# Substitutions in a nanobody modelled against a Kocuria CYTH domain-containing protein

An aspartate at the end of an acidic loop marked the site on the target, a CYTH domain-containing protein from Kocuria. Nearby lay a tryptophan, two strand tyrosines and a polar stretch of helix. All structures and outcomes described here were computed, and none was tested experimentally.

Target sequence: MPLEHPIEIKITVGGDPAESPPGTVDQAVQDLKLADGRARRIWFLEDLTPGLPQHLPMLETGQIFRVRLDEKKNGSWEADATVKLRPARRTQLPHPWDRAHSADGAKDETDGYEYRIEEDWAGTRRSLAASLKVDIAPDRLAPGHAPRDSRRGGVAPQEVFNEHHQQFLAACADRRVVLDALTALGPVEATRWKDVEVGKFTTMVERWTLEGLDFLELSIQLEAGSTEDPLDRLIAFSTAAAARGLNPFSRQETKTRRVLEHLAHRAGA

Starting nanobody (VHH) sequence: QLQLVESGGGLVQAGGSMRLSCAASRNIKLYTMGWHRQAPGKQRELVAKIGSLLSKYADSVKGRFTISRDNTKNTVYLQMNSLKVEDTAVYYCAATNGLLREEYWGQGTQVTVSS

Backbone model:
């Protein structure tokens, strides 16, 4: 059967100090010969409860709120704000939210939105995800982009979500969210490389670095309508990564969960 | 069920200015708002549109027309300067959201530019 939705297959290297000695990610960068990556800054938003640093109520209800600032090849910057439901149930996505990966109207340049439905595969986790990405003017996140209290003339990351995000949440989310009341966590500093060859695969590679947390994620995407067996592709991708000296069998956790747990702990929630 | 009502059209001399307004019956934040026009015997054409990220203009009006919106008043405007006889048309306000598959139109307002 042709794939109904795109599938993103992810392999993570490093990120667990008990499993990955210091230098593991640096070695992976060397083994993959990664150079000339582009910078990315990422904030996540959560409804933290003071004194409960393990409690991630938005993530626990499958709601991910993310703001990104991306360096382009020409040295300029782009920014986006994304709401993602992962895991999403198909019954959670009423019309018109039930079809988006390539449908007319799923993307709009004037309002700057893109709606996607895809599967995310990380280790043994396989989740349906629905996401609404909205482009924002990068100068809204003023230079040195940080939570609201750090910069004049710009706004805090939680303030950049718009009515499209609110409509998506109102239609699809299981739990009511007040977006501009969320706590911003980050920024996470990241470096991104496109079109990295690993065996026969052309991959996207990202390195995420925080004090006390360092990991590399490799990903490939299978397009909707593909007749490829996704499990065969996962096995082949993992084998190709292992042949380059990576350990694709280390504990696989999503980068969002890793980061939110780390940041929430540091914030003393 | 979004209702759009245009106003501000009329007769103006070439080289003059005119401002069109489009009042919406409810919140317009979810919509790309736009002005289209239709001259006699021609197809309706986009004049300008404005979304939350950017605005776009037809080449024939670039530099002369400015679209703007006031979300607190649920109103979109088209400021038309340096008007030409060729700008004579019925101007329609439109609200679109491709993801929700919604499209609404006003009844139009006549703009006539005399030489």
């Amino acid at each position: 059967m042709p794939l109904e939705h795109p599938i993103e297959i992810k392999i993570t290297v490093g990120g667990d100090p008990a499993e990955s000695p210091p230098g593991t990610v640096d070695q992976a960068v060397q083994d993959l010969k990664l150079a000339d990556g582009r910078a990315r800054r990422i904030w996540f938003l959560e409804d933290l409860t003071p004194g409960l640093p393990q409690h991630l109520p938005m993530l626990e209800t499958g709601q991910i709120f993310r703001v990104r600032l991306d360096e382009k090849k020409n040295g300029s910057w782009e920014a986006d704000a994304t709401v993602k439901l992962r895991p999403a149930r198909r019954t959670q996505l009423p019309h018109p939210w039930d079809r988006a990966h390539s449908a007319d109207g799923a993307k709009d340049e004037t309002d700057g939105y893109e709606y996607r439905i895809e599967e995310d595969w990380a280790g043994t986790r396989r989740s349906l995800a629905a996401s609404l990405k909205v482009d924002i003017a990068p100068d809204r996140l003023a230079p040195g982009h940080a939570p609201r209290d750090s910069r004049r003339g710009g706004v805090a990351p939680q303030e950049v979500f718009n009515e499209h995000h609110q409509q998506f949440l109102a239609a699809c989310a299981d739990r009511r969210v007040v977006l501009d009341a969320l706590t911003a966590l980050g920024p996470v500093e990241a470096t991104r490389w496109k079109d990295v060859e690993v065996g026969k695969f052309t991959t996207m590679v990202e390195r995420w670095t925080l004090e006390g947390l360092d990991f590399l994620e490799l990903s490939i995407q299978l397009e909707a309508g593909s007749t490829e067996d996704p499990l065969d592709r996962l096995i082949a991708f993992s084998t190709a990564a292992a042949a380059r000296g990576l350990n694709p069998f280390s504990r696989q956790e999503t980068k969002t969960r890793r980061v939110l747990e780390h940041l929430a702990h540091r914030a003393g929630a | 069920q979004l209702q759009l009502v245009e106003s501000g059209g009329g007769l103006v001399q070439a080289g003059g200015s005119m401002r069109l307004s489009c009042a919406a019956s409810r919140n317009i934040k979810l919509y790309t708002m736009g002005w289209h026009r239709q001259a006699p015997g021609k197809q309706r054409e986009l004049v300008a549109k404005i979304g939350s990220l950017l605005s776009k203009y037809a080449d024939s009006v670039k530099g002369r027309f400015t679209i703007s919106r006031d979300n607190t008043k649920n109103t979109v405007y088209l400021q038309m300067n340096s008007l030409k006889v060729e700008d004579t048309a019925v101007y329609y306000c439109a609200a679109t959201n491709g993801l929700l598959r919604e499209e609404y139109w006003g009844q139009g307002t006549q703009v006539t530019v005399s030489s």

Residues were numbered sequentially along each chain, not by an antibody scheme. In the starting model, the binder's first recognition loop, CDR1, reached from target D111 to the helix bearing E163, H164 and Q167. CDR2 followed the target loop from E109 to D111, and CDR3 met target W97, Y113 and Y115. Each round made one substitution in the running best, initially the starting design, and only improvements were carried forward.

## Round 1. R101K

R101K was predicted to be neutral for binding and was not retained. In CDR3, binder R101 lay close to target R99, another positive residue. Lysine preserved that pairing of like charges, so any repulsion probably persisted.

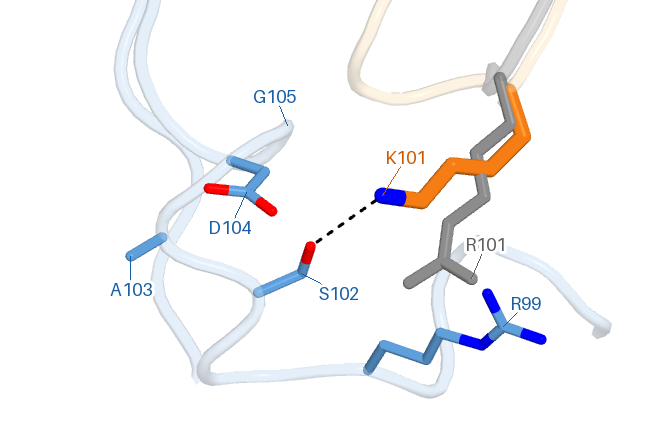
Binder R101K near target R99 and D104, with the old side chain in gray, the new one in orange and target residues in blue. Throughout, dashed lines are the polar contacts of just the one model drawn; the description keeps to bonds found in a majority of the models.

## Round 2. I50P

The complex bearing I50P was predicted to be far looser than that of the running best. Binder I50, in CDR2, only grazed target T110, yet the variant could not be placed reliably. Proline lacks an amide hydrogen and restricts the backbone, so it may have distorted the start of CDR2.

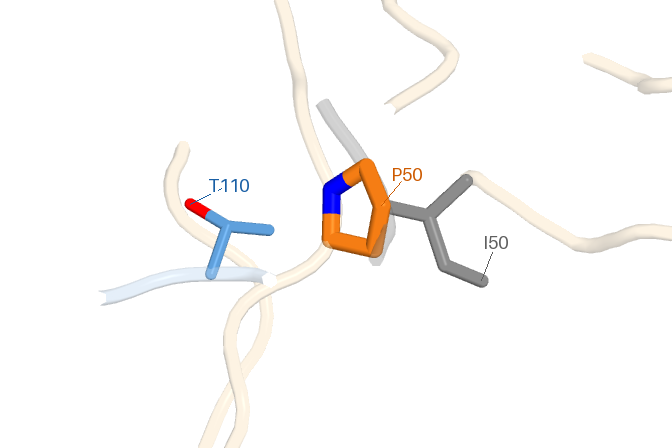
I50P overlaid on the earlier pose, beside target T110.

## Round 3. L30I

L30I was expected to lower affinity for the target. In CDR1, binder L30 rested against target E163, H164 and Q167, whereas isoleucine reached only E163 and Q167. Branching closer to the backbone apparently fitted this helical surface less well.

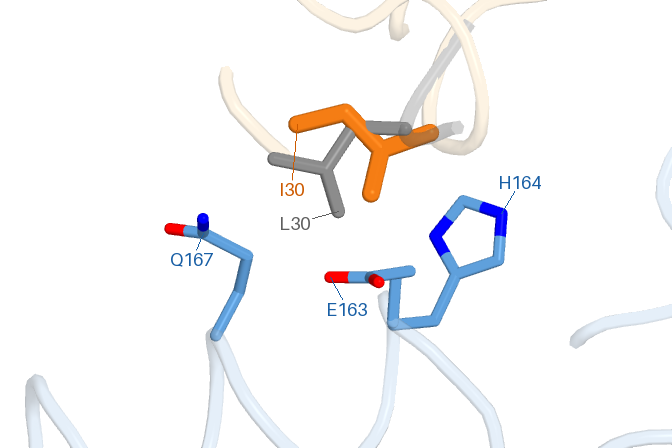
L30I with target E163, H164 and Q167.

## Round 4. L30R

L30R was computed to be strongly destabilizing for binding. Where leucine had lain against the target helix, arginine left the binder without a dependable pose, despite the negative charge of target E163. Together with L30I, this suggested that the surface favored the shape of leucine as well as its nonpolar character.

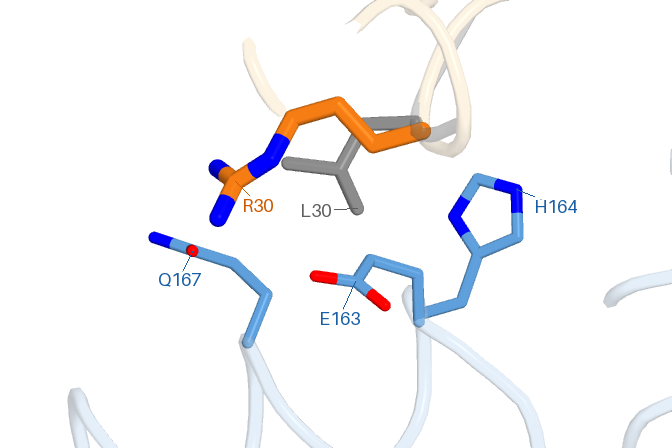
L30R overlaid on the earlier pose, with target E163, H164 and Q167.

## Round 5. L99I

With L99I, the modelled complex was about as tight as that of the running best, which stayed unchanged. In CDR3, binder L99 had nestled against target W97, Y113 and Y115, its backbone hydrogen-bonded to G105 and Y113. The pose shifted, and isoleucine instead met target Y113, L132, H164 and F168.

Binder L100 lost target W97, and binder R101 moved away from target R99. Meanwhile, binder T32 gained a hydrogen bond to target D108, and binder S52 and L53 made new contacts with target D111, although S52 lost its bond to that residue's backbone. The gains and losses may have cancelled.

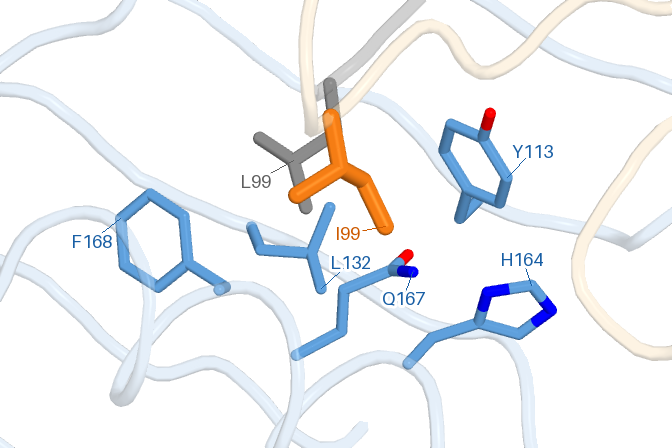
L99I with the old binder overlaid on the new pose, among target Y113, L132, H164 and F168.

## Round 6. L99Y

L99Y was expected to reduce affinity sharply. No reliable arrangement replaced the one in which leucine sat among the target's aromatic residues. Since isoleucine had been tolerated, tyrosine was plausibly too large or too polar for this space.

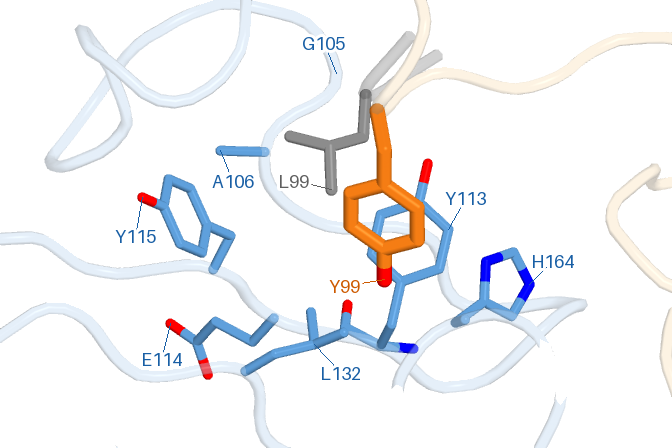
L99Y overlaid on the earlier pose, with target Y113, Y115 and L132.

## Round 7. N27K

N27K was predicted to destabilize binding. Neither asparagine nor lysine made a persistent target contact at this CDR1 position. Elsewhere, binder S52 and L53 gained contacts with target D111, as did binder L99 with target L132, so the contacts did not explain the decline.

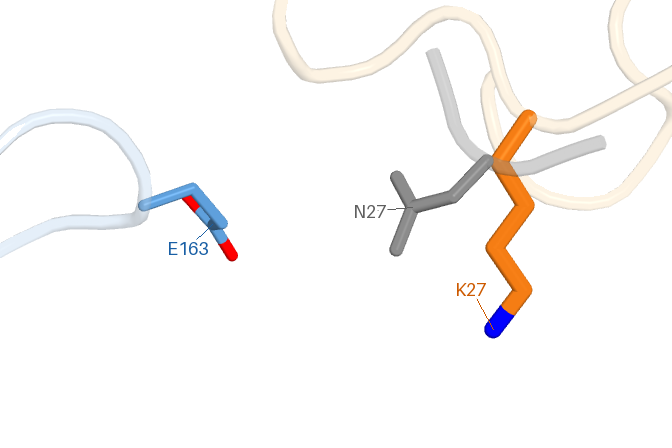
N27K with target E163.

## Round 8. G98F

G98F gave a much looser predicted complex than the running best. The backbone of binder G98, in CDR3, had formed a hydrogen bond to target Y113, but with phenylalanine the binder's placement became uncertain. The loop may have depended on the small size or backbone freedom of glycine.

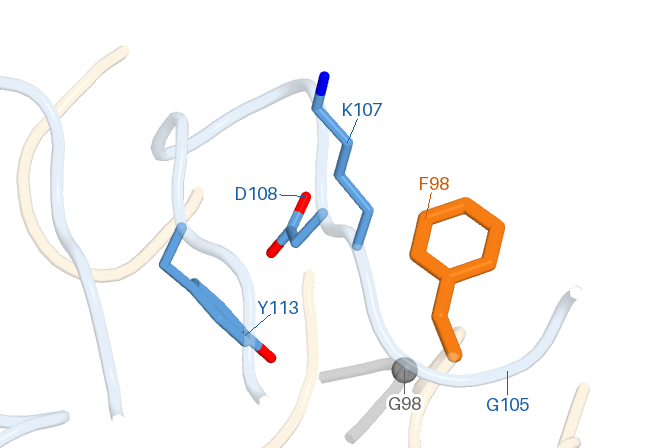
G98F with target G105, K107, D108 and Y113.

## Round 9. N97L

A large loss of affinity was predicted for N97L. Binder N97, in CDR3, made only glancing contact with target Y113 and H164, yet the leucine variant found no convincing pose. The polar amide may have helped to shape CDR3, a role that a hydrocarbon of similar size could not fill.

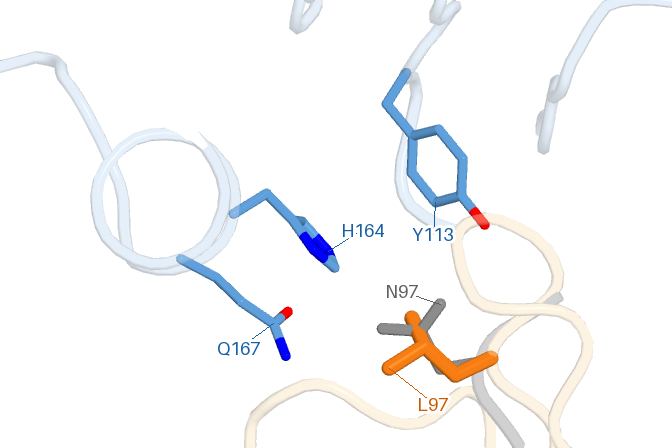
N97L with target Y113, H164 and Q167.

## Round 10. G51E

G51E was modelled as severely destabilizing for binding. Binder G51, in CDR2, lay just within reach of target T110 and D111, and the variant had no well-defined binding mode. Glutamate probably brought both crowding and repulsion to the target's acidic loop.

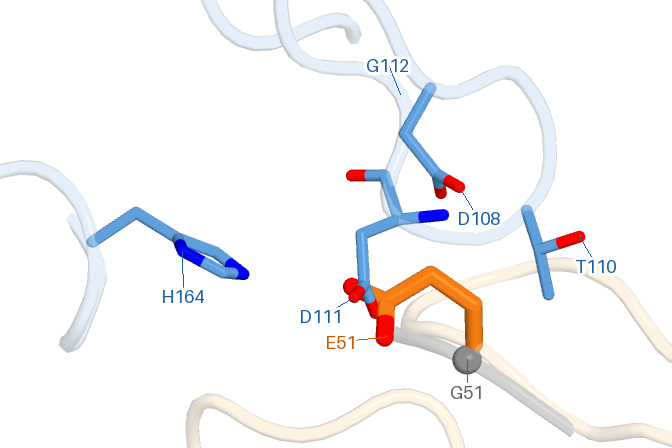
G51E overlaid on the earlier pose, with target D108, T110 and D111.

## Round 11. T32Y

The complex carrying T32Y was expected to be far looser than that of the running best. In CDR1, binder T32 had leaned on target T110 and hydrogen-bonded to target D111 through both backbone and side chain. Tyrosine yielded no trustworthy pose, perhaps because its ring could not fit where the short threonine had.

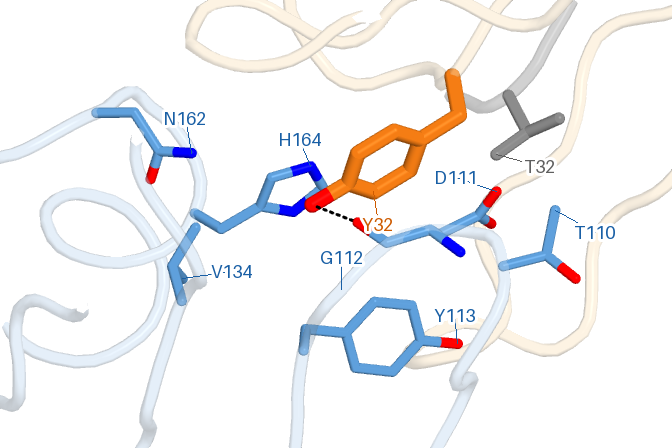
T32Y with target T110, D111, Y113 and H164.

## Round 12. G98Y

G98Y was predicted to lower affinity greatly. Tyrosine kept the backbone hydrogen bond to target Y113 and added contact with target D108, while binder S52 and L53 gained contacts with target D111. Binder L99, however, lost its backbone bond to target G105. These changes did not readily explain so large a decline, but both aromatic substitutions were consistent with a loop that tolerated little bulk here.

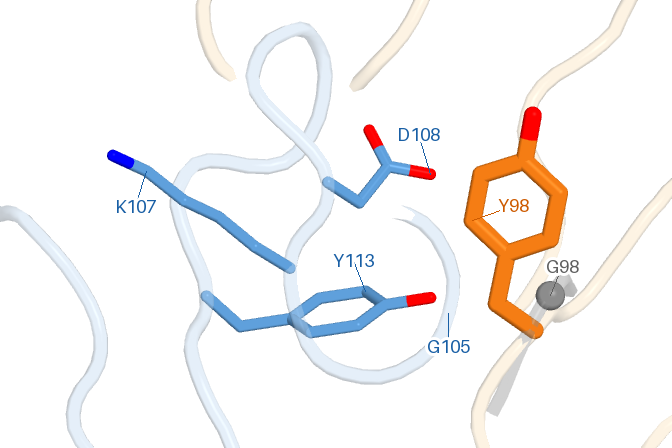
G98Y with target G105, K107, D108 and Y113.

## Round 13. Y31F

Y31F was computed to be destabilizing for binding. Either ring at this CDR1 position only brushed target D111, and binder S52 gained a hydrogen bond to that aspartate. The contacts left the cost of removing the hydroxyl unexplained.

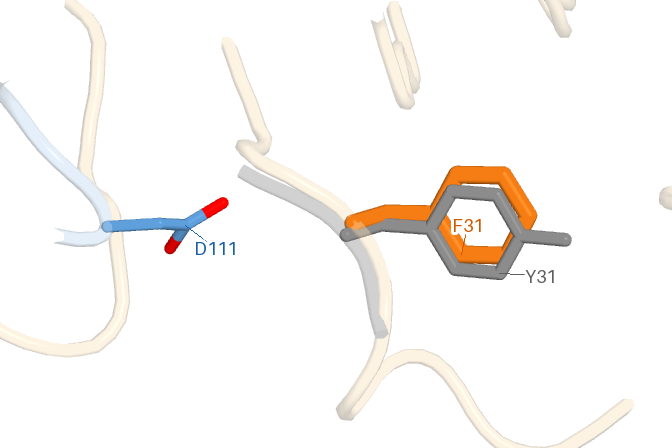
Y31F beside target D111.

## Round 14. S52R

S52R gave a tighter predicted complex, and the variant became the running best. In CDR2, binder S52 had hydrogen-bonded only to target D111. Arginine kept those bonds, lay against D111 and reached the backbone of target G112 and D135, while its own backbone bonded to that of target T110. Its length and hydrogen-bond donors probably suited the carbonyl groups of this acidic region.

Elsewhere, binder T32 switched its hydrogen bond from target D111 to D108, and binder L53 gained contact with target D111. Binder L99 reached target L132 but lost its backbone bonds to target G105 and Y113, which suggested that these were dispensable.

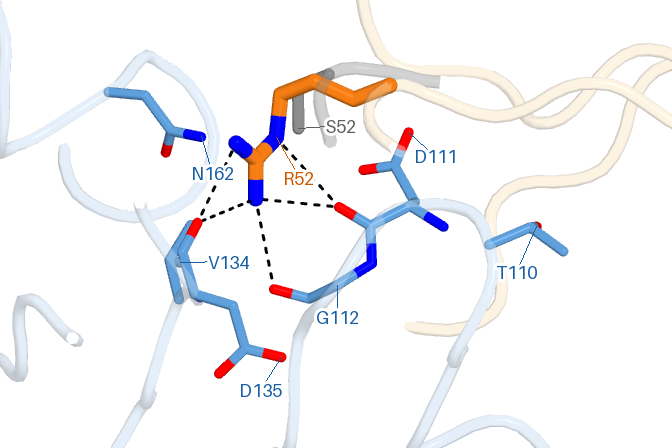
S52R with target T110, D111, G112 and D135.

## Round 15. L54R

L54R was expected to raise affinity and was carried forward alongside S52R. Like leucine, arginine at this CDR2 position lay against target T110 and shared a backbone hydrogen bond with it, but it also bonded to the backbone of target E109. Binder R52 lost its backbone bond to target T110, and binder K56 no longer rested on that residue. A positive hydrogen-bond donor plausibly suited the acidic loop better than leucine, although it formed no salt bridge.

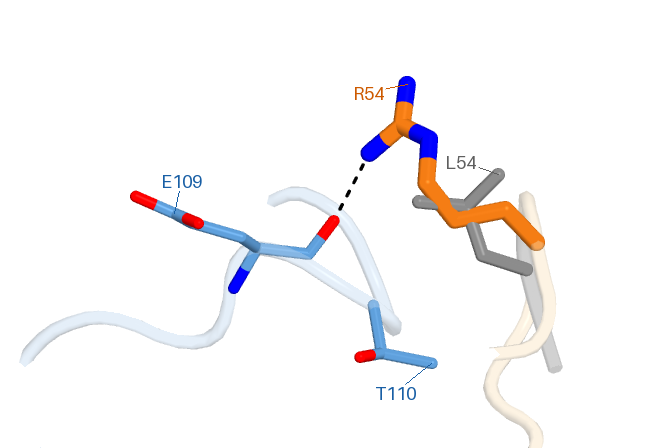
L54R with target E109 and T110.

## Round 16. L53I

L53I was modelled as neutral for binding and was not kept. Isoleucine at this CDR2 position preserved the backbone bond to target T110 and the contacts with D111 and G112, losing only target D135. That contact apparently contributed little.

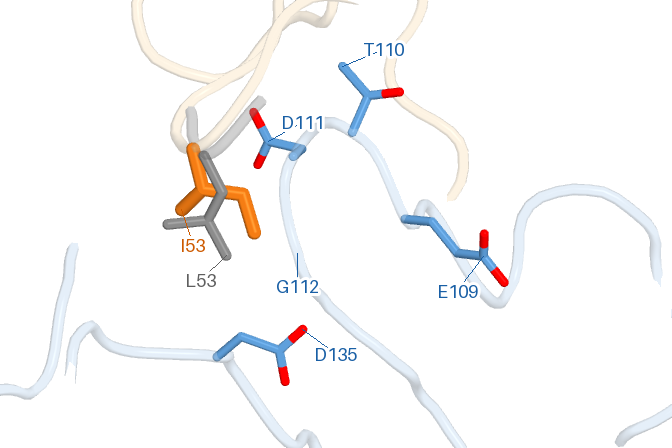
L53I with target T110, D111, G112 and D135.

## Round 17. T32K

With T32K, the complex was predicted to be much looser than that of the running best. Lysine stayed against target T110 and replaced threonine's hydrogen bond to target D108 with a salt bridge, while binder L99 regained its backbone bond to target Y113. These contacts did not account for the loss. Taken with T32Y, the result suggested that a long or bulky side chain was costly here, even with a complementary charge.

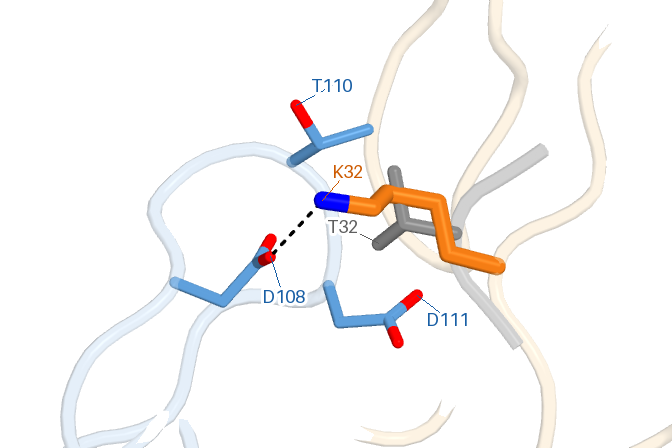
T32K with target D108, T110 and D111.

## The final design

The best design overall carried S52R and L54R. It was predicted to bind better than the starting nanobody, and its interface was modelled with confidence.

Final sequence: QLQLVESGGGLVQAGGSMRLSCAASRNIKLYTMGWHRQAPGKQRELVAKIGRLRSKYADSVKGRFTISRDNTKNTVYLQMNSLKVEDTAVYYCAATNGLLREEYWGQGTQVTVSS

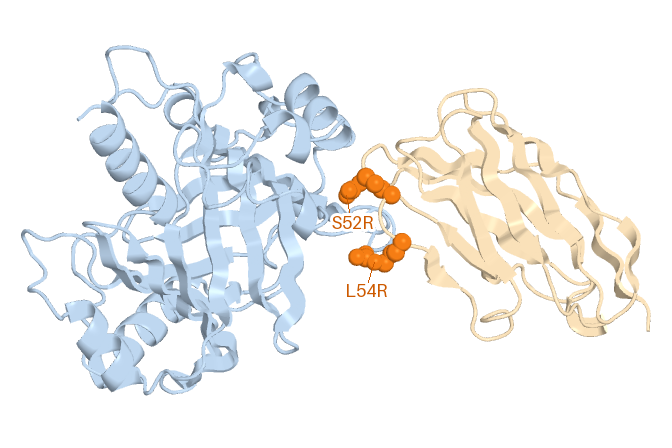
The final complex, with the target in pale blue, the binder in pale orange and the substituted side chains R52 and R54 as orange spheres.

## What the predictions favored

Along the target's acidic loop, the predictions favored long, positive hydrogen-bond donors at binder positions 52 and 54, where arginines engaged the target backbone. Between them, either leucine or isoleucine served at position 53. Positive charge was no general remedy, since it lowered predicted affinity at binder positions 27, 30 and 32.

The rest of the modelled interface depended on fit. Leucine was preferred at binder position 30, against target E163 and H164, and the short, polar threonine at position 32, beside target D108 and T110. An aliphatic side chain suited binder position 99, next to target Y113. In the final model, binder K29 formed a salt bridge with target E163 and binder L100 touched target W97, but neither was varied.

The predictions disfavored aromatic rings at binder positions 32, 98 and 99, proline at 50 and glutamate at 51. They also favored keeping binder Y31, I50, G51 and N97, each of which had little contact with the target but lost predicted affinity for the design when replaced.